# Fitting a minibinder to an ArsR family regulator

How do you cover a protein surface where oily side chains sit among charges and exposed backbone? Burying the hydrocarbon is favorable, but every polar group stripped of water needs a new partner. That was the problem posed by our target, a bacterial ArsR family transcriptional regulator.

Target sequence: MEIDRVVHEPARLLIMAVLSKVKWADFNFLLAATGLSKGNLSKQTARLEEAGYIEIEKFFKGKVPATRYRITDQGKIALAAYWKRLTELQNSLNTEP

The 63-residue binder met it with two helices and a connecting loop.

Starting design: QERKEKEREKFKKMSKRVIKALEKAHESGGSDNAKYLVNKKDIEDLAKKLELVAKNWPILMSL

The predicted pose of the binder on its target:
Amino acid sequence: MEIDRVVHEPARLLIMAVLSKVKWADFNFLLAATGLSKGNLSKQTARLEEAGYIEIEKFFKGKVPATRYRITDQGKIALAAYWKRLTELQNSLNTEP
Amino acid sequence: QERKEKEREKFKKMSKRVIKALEKAHESGGSDNAKYLVNKKDIEDLAKKLELVAKNWPILMSL
Repeated sequence: MEIDRVVHEPARLLIMAVLSKVKWADFNFLLAATGLSKGNLSKQTARLEEAGYIEIEKFFKGKVPATRYRITDQGKIALAAYWKRLTELQNSLNTEP
Repeated sequence: QERKEKEREKFKKMSKRVIKALEKAHESGGSDNAKYLVNKKDIEDLAKKLELVAKNWPILMSL
């Protein structure tokens, strides 16, 4: 079955879903929105970045380090393909006589 | 089987949390909070998609 295994992980799906609805989000927004642990969120965003589905920007607000997350064009395409596969599965289960 | 049911419930809880967070961002100053841009219709559409994932969980997680 050709389903995107990077997207098909519940935590990663939800991170991508959040990021698809914003220009960018910081770490604390993702924590609050997903309810993931800090360690798990860090791990899952690293996996998404490795796939090219998100960008992680590290910068400073004055002297304080900060991190910004945004979905890439590749990530948007991958998420849309995932939603399309979901709809196709739903339709096949409902039988289309 | 039982493990997949527990994961399904966890996903449903996380999904509701995500939708609430996006709705709050939309309501609290609209899309103009420095970090976020959120459309109410887009949030509703996302909620429907996440519900479909939960509905089809046994089959999806068998793939």

All structures and shifts in binding were computed, and none was checked by experiment. Each step made substitutions in the best design so far; the substituted residues were always the binder's, and their contact partners the target's.

## 1. F11S, L22F and L63Y

In the first helix, F11 lay against target P10, L13 and L14, and L22 against K21 and F29. Terminal L63 touched M1, I3 and R5. With all three replaced, the design was far less likely to bind, by the model, and was dropped.

S11 held no lasting contact, F22 added target V18 and V22, and Y63 traded M1 and I3 for L89. Losing the ring at position 11 plausibly cost hydrophobic burial, though its effect was not isolated.

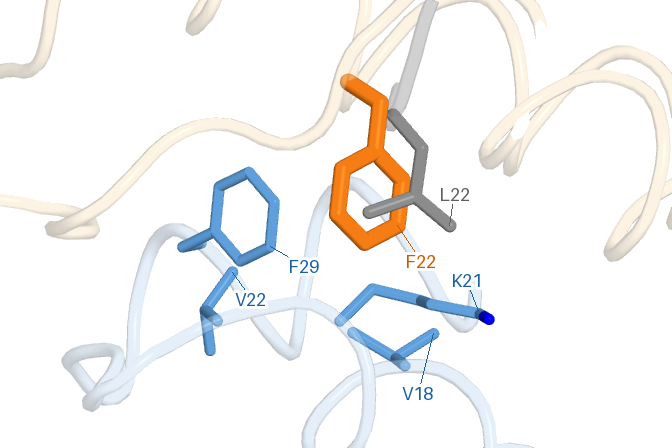
L22F beside target V18, K21, V22 and F29, with the old side chain gray, the new one orange and target residues blue. In every panel, a dashed line is a polar contact in that particular model; the description keeps to bonds found in a majority of the models.

## 2. R17H, A34L and L46Y

R17 hydrogen-bonded to the backbone of target A32, loop residue A34 grazed W24, and L46, in the second helix, met A17, K21 and W83. The model judged binding much less likely.

L34 reached A25 and F29, and Y46 added a hydrogen bond to W83, but H17 only brushed A32 and A33. Histidine may have been too short, or tyrosine too bulky.

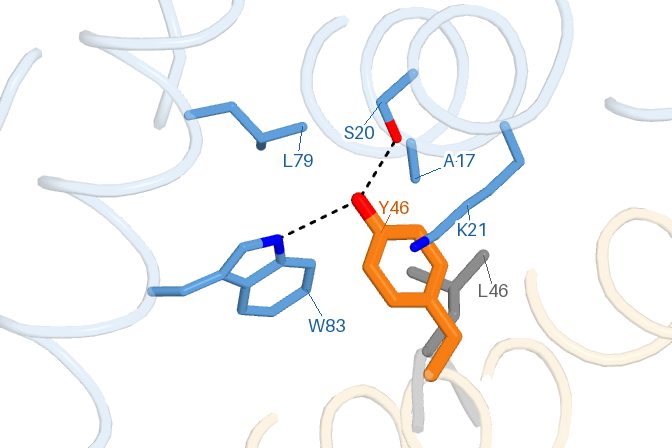
L46Y among target A17, S20, K21, L79 and W83.

## 3. K35M

In the loop, K35 rested on target W24. Methionine left the predicted chance of binding about the same, so lysine stayed. M35 rested on the same ring, suggesting that the charge mattered little.

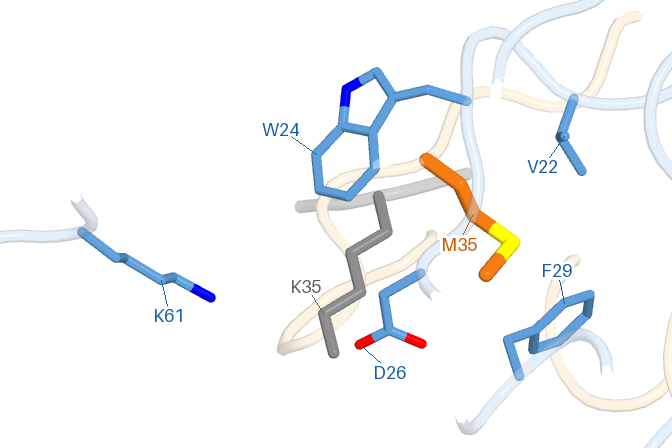
K35M near target W24, D26 and K61.

## 4. A34T and K35R

Both old residues touched target W24, A34 only faintly. This pair was about as likely to bind, by the model, and was not kept.

T34 reached A25 and F29 and hydrogen-bonded to the W24 backbone, while R35 paired its backbone with K23 and W24. Perhaps these bonds merely repaid the cost of displacing water.

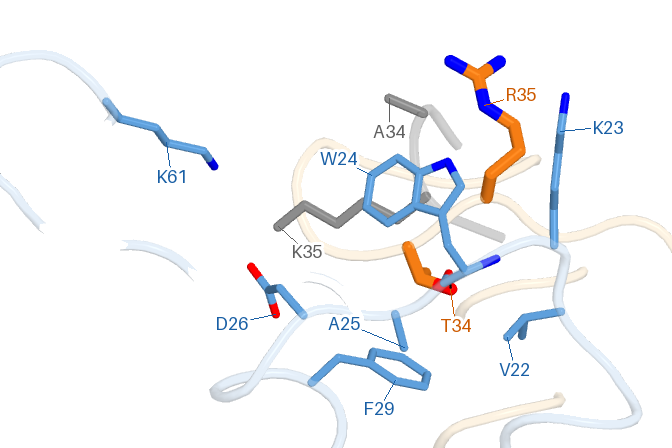
K35R and A34T with target K23, W24, A25 and F29.

## 5. M14I, V53W and L63D

M14, in the first helix, bridged target L14 and L36; V53, in the second, touched L13 and L86; and L63 met M1, I3 and R5. Binding became less likely in the model.

I14 lost L36, and D63 made no stable contact. W53 spread over P10, L13, L14 and Y82, while binder F11 lost both leucines, so the tryptophan may have displaced a useful neighbor.

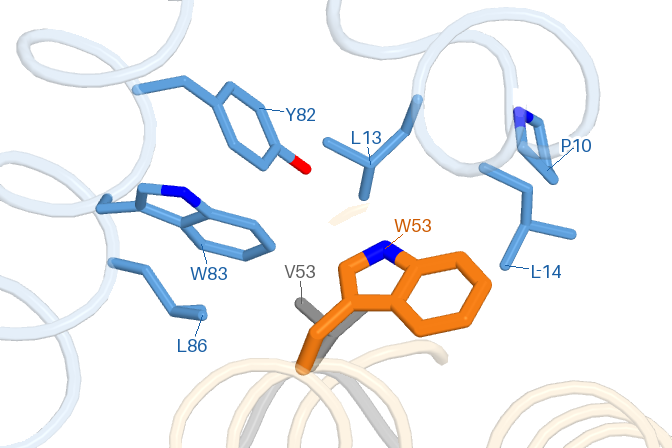
V53W among target P10, L13, L14, Y82 and L86.

## 6. Y36F and N56Q

Loop residue Y36 leaned on target V22, and N56, in the second helix, hydrogen-bonded to Q90. The model saw essentially no change in the likelihood of binding.

F36 kept V22, and Q56 touched Q90 without the bond. Neither the hydroxyl nor that bond appeared essential.

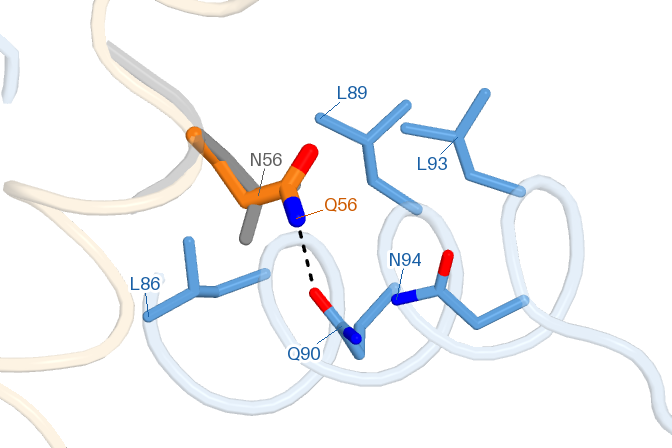
N56Q near target L86, L89, Q90 and L93.

## 7. Y36A and M61F

Y36 sat against target V22, and M61, late in the second helix, against H8. The variant was predicted to be about equally likely to bind.

A36 nearly let go of V22, F61 added P10, and binder L37 gained a backbone bond to K21. Either the tyrosine ring was dispensable or the gains offset its loss.

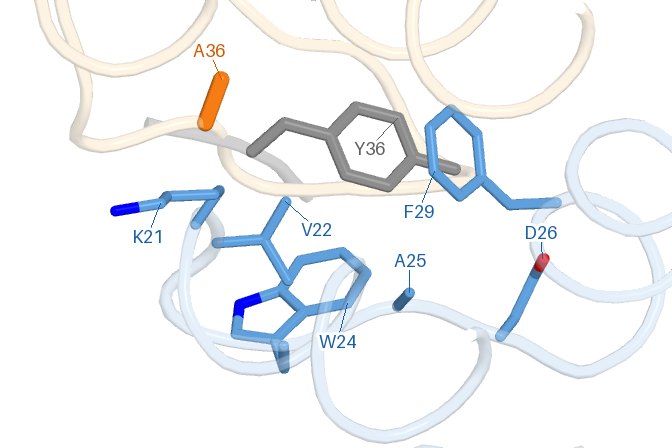
Y36A beside target K21, V22 and W24.

## 8. L63F

L63 covered target M1 and I3, and its backbone bonded to R5. With phenylalanine, the modelled odds of binding hardly moved. F63 kept M1 and I3 but lost the bond, and the larger side chain apparently offered no net advantage.

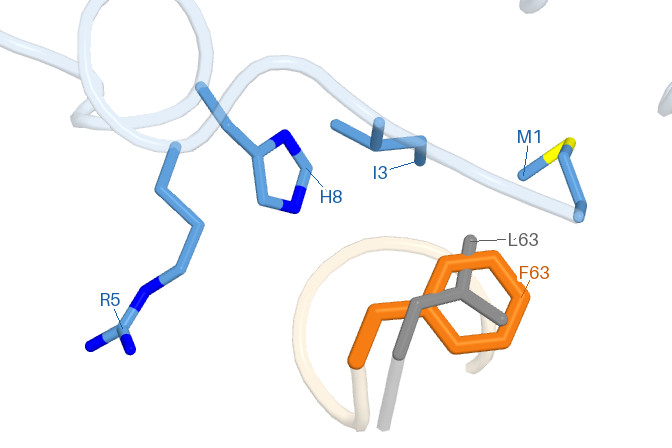
L63F with target M1, I3, R5 and H8.

## 9. M14I and S15F

M14 spanned target L14 and L36, while its neighbor S15 skimmed L14. By the model, this design was less likely to bind.

I14 again lost L36, and F15 still only skimmed L14. Binder F11 also lost L13, and R17 its bond to A32. Branched isoleucine probably lacked methionine's reach, although it was never tried alone.

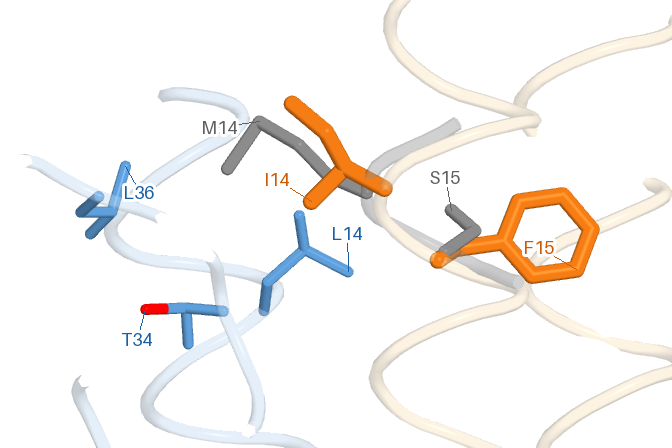
M14I and S15F near target L14, T34 and L36.

## 10. K49Q

K49, in the second helix, lay along target W83. Glutamine made binding neither more nor less likely in the model. Q49 preserved the contact and added a hydrogen bond to W83, perhaps worth little more than one to water.

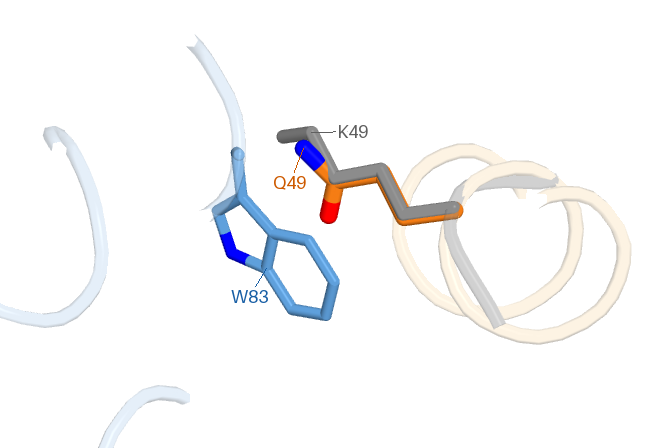
K49Q beside target W83.

## 11. L22P, K35A and L50F

L22 touched target K21 and F29, K35 touched W24, and L50, in the second helix, touched L14. The computed likelihood of binding fell sharply.

A35 paired its backbone with K23 and W24, and F50 added A17 and W83, but P22 lost hold of the target. Proline, which lacks the amide hydrogen a helix needs, was the natural suspect. Crowding by F50 may have contributed, since binder L46 lost W83.

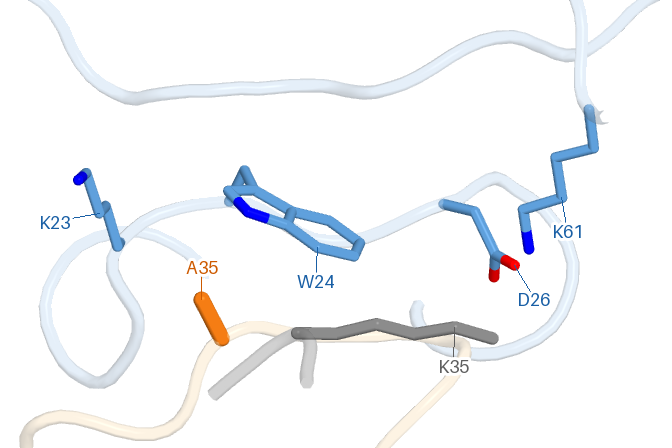
K35A with target K23, W24, D26 and K61.

## 12. Y36G and S62N

Y36 contacted target V22, whereas S62, ending the second helix, had no regular partner. Binding remained about as likely, according to the model.

G36 formed a backbone bond with K23, as binder V38 did with K21, and N62 stayed unengaged. Backbone pairing may have compensated for the missing ring.

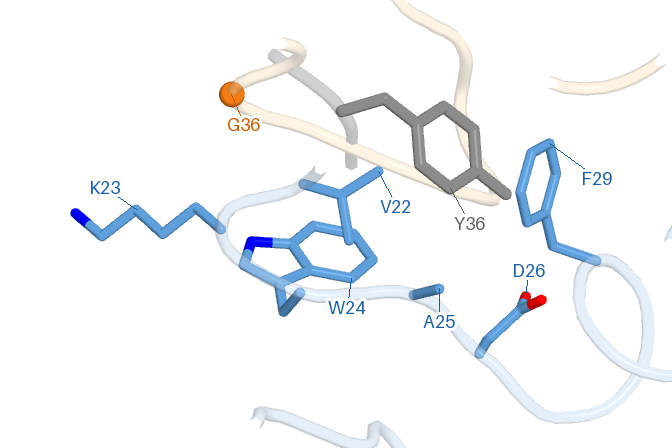
Y36G alongside target V22, K23 and W24.

## 13. V18H, L22W and L37Y

Binder V18, in the first helix, nestled against target L14, V18 and T34. L22 met K21 and F29, and loop residue L37 met K23. The model rated the result far less likely to bind, leaving the starting design the best so far.

H18 bonded to the T34 backbone, W22 lost F29, and Y37 disengaged. Binder F11 and M14 both lost target L14, suggesting that the added bulk pried the helix from its hydrophobic seat.

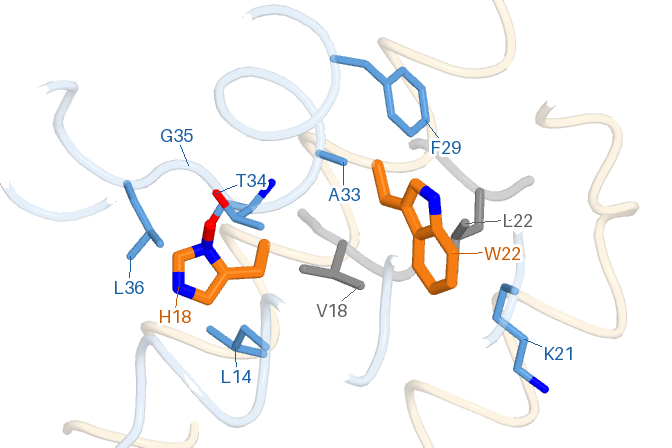
V18H and L22W among target L14, K21, F29, A33 and T34.

## 14. A34V

A34 made only glancing contact with target W24. With valine, the design was more likely to bind, by the model, and became the best design so far.

V34 settled against V22, A25 and F29, probably filling a small hydrophobic hollow. Similarly shaped threonine had brought no gain in step 4, perhaps because its hydroxyl was costly to bury. Any benefit of leucine in step 2 could have been masked by the accompanying substitutions.

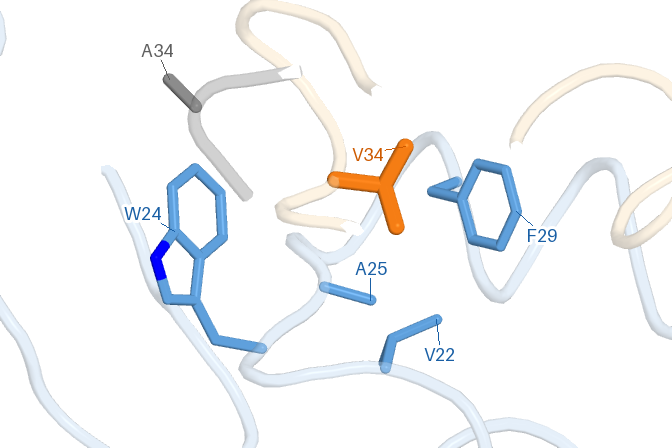
A34V with target V22, W24, A25 and F29, the old binder overlaid on the new pose.

## 15. N33S, Y36G and L37V

In the updated loop, N33 lay against target D26 and hydrogen-bonded to it. Y36 now only brushed K21 and V22, and L37 touched V22 and K23. The predicted chance of binding rose, and all three substitutions were carried forward.

S33 kept the D26 bonds, G36 paired with the K23 backbone, and V37 made only faint contact. Smaller side chains may have let the loop seat more easily, though no single substitution could be credited.

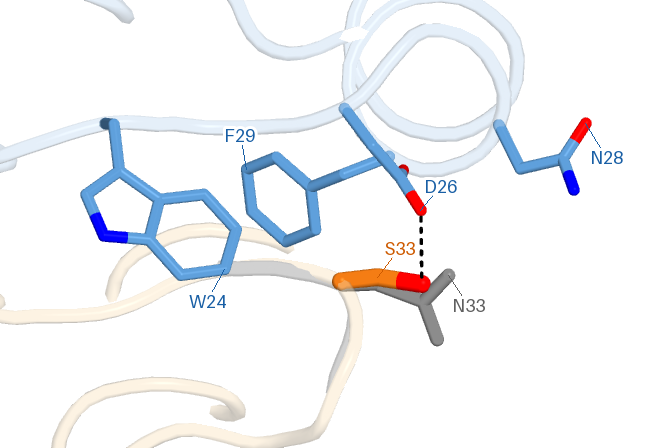
N33S near target W24, D26, N28 and F29.

## 16. F11D, D32L and V37P

F11 covered target P10, L13 and L14. In the loop, the D32 backbone bonded to K61, and V37 grazed K21 and V22. This combination was much less likely to bind in the model, and was discarded.

D11 left the patch, L32 and P37 scarcely reached the target, and binder G36 and V38 lost their backbone bonds. A carboxylate probably suited the oily patch poorly, and proline may have distorted the loop.

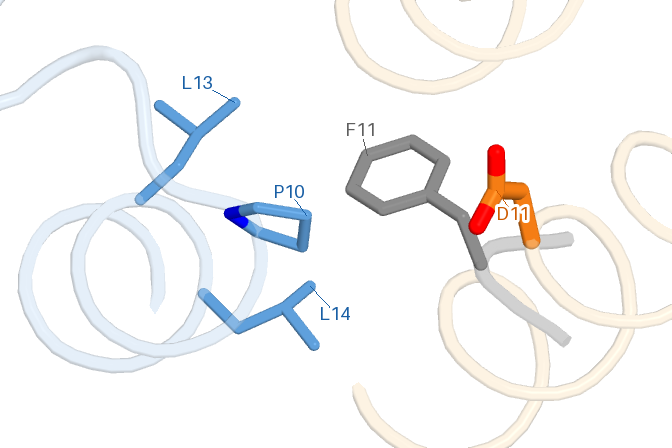
F11D beside target P10, L13 and L14.

## 17. M61S and L63Q

By now M61 only skimmed target H8, while L63 touched I3 and bonded through its backbone to R5. The model found this pair more likely to bind, and both were kept.

S61 hydrogen-bonded to H8 and, through its backbone, to R5. Q63 retained the old contacts and added a bond to R85. Although binder L60 lost its bond to H8, polar side chains seemed to suit this polar edge.

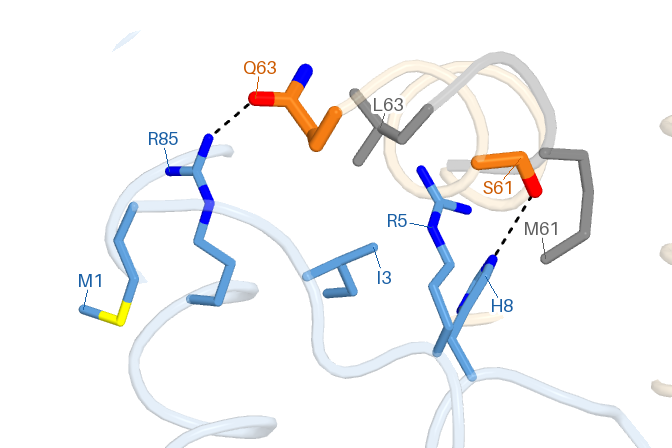
L63Q and M61S with target M1, I3, R5, H8 and R85.

## What this target wanted

The design from step 17 was the best overall, carrying N33S, A34V, Y36G, L37V, M61S and L63Q. By the model, it was far more likely to bind than the start, and its interface was predicted with confidence.

Final design: QERKEKEREKFKKMSKRVIKALEKAHESGGSDSVKGVVNKKDIEDLAKKLELVAKNWPILSSQ

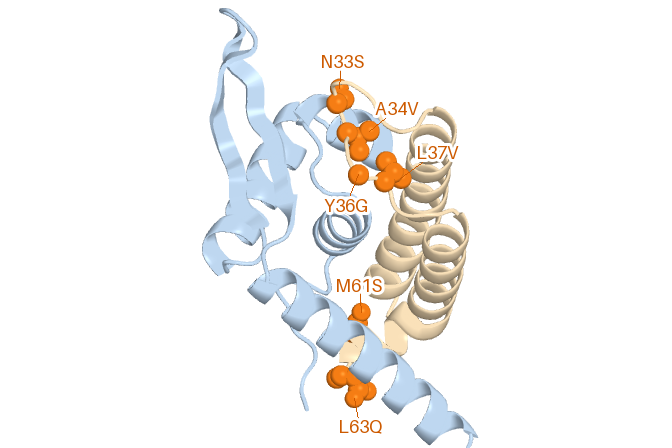
The final complex, with the target pale blue, the binder pale orange and side chains that differ from the start as orange spheres.

The predictions favored preserving the binder's hydrophobic core: aromatic F11, flexible M14 and compact V18 around target L14, supported by aliphatic L22, L46, L50 and V53, with long R17 reaching the backbone of target A32. Every variant that altered this set fared worse, though always with several substitutions at once.

The predicted gains came at the edges. In the binder's loop, they favored valine at 34 against target V22, A25 and F29, with smaller residues at 33, 36 and 37 and backbone pairing alongside. At its tail, they favored neutral hydrogen-bonding side chains at 61 and 63, facing target H8 and R85. Binder positions 35, 49 and 56 tolerated change without benefit.

The predictions argued against small polar or charged residues at binder position 11, extra bulk in the core, and proline in the first helix or the paired loop. New contacts did not make up for disturbing the packing already there.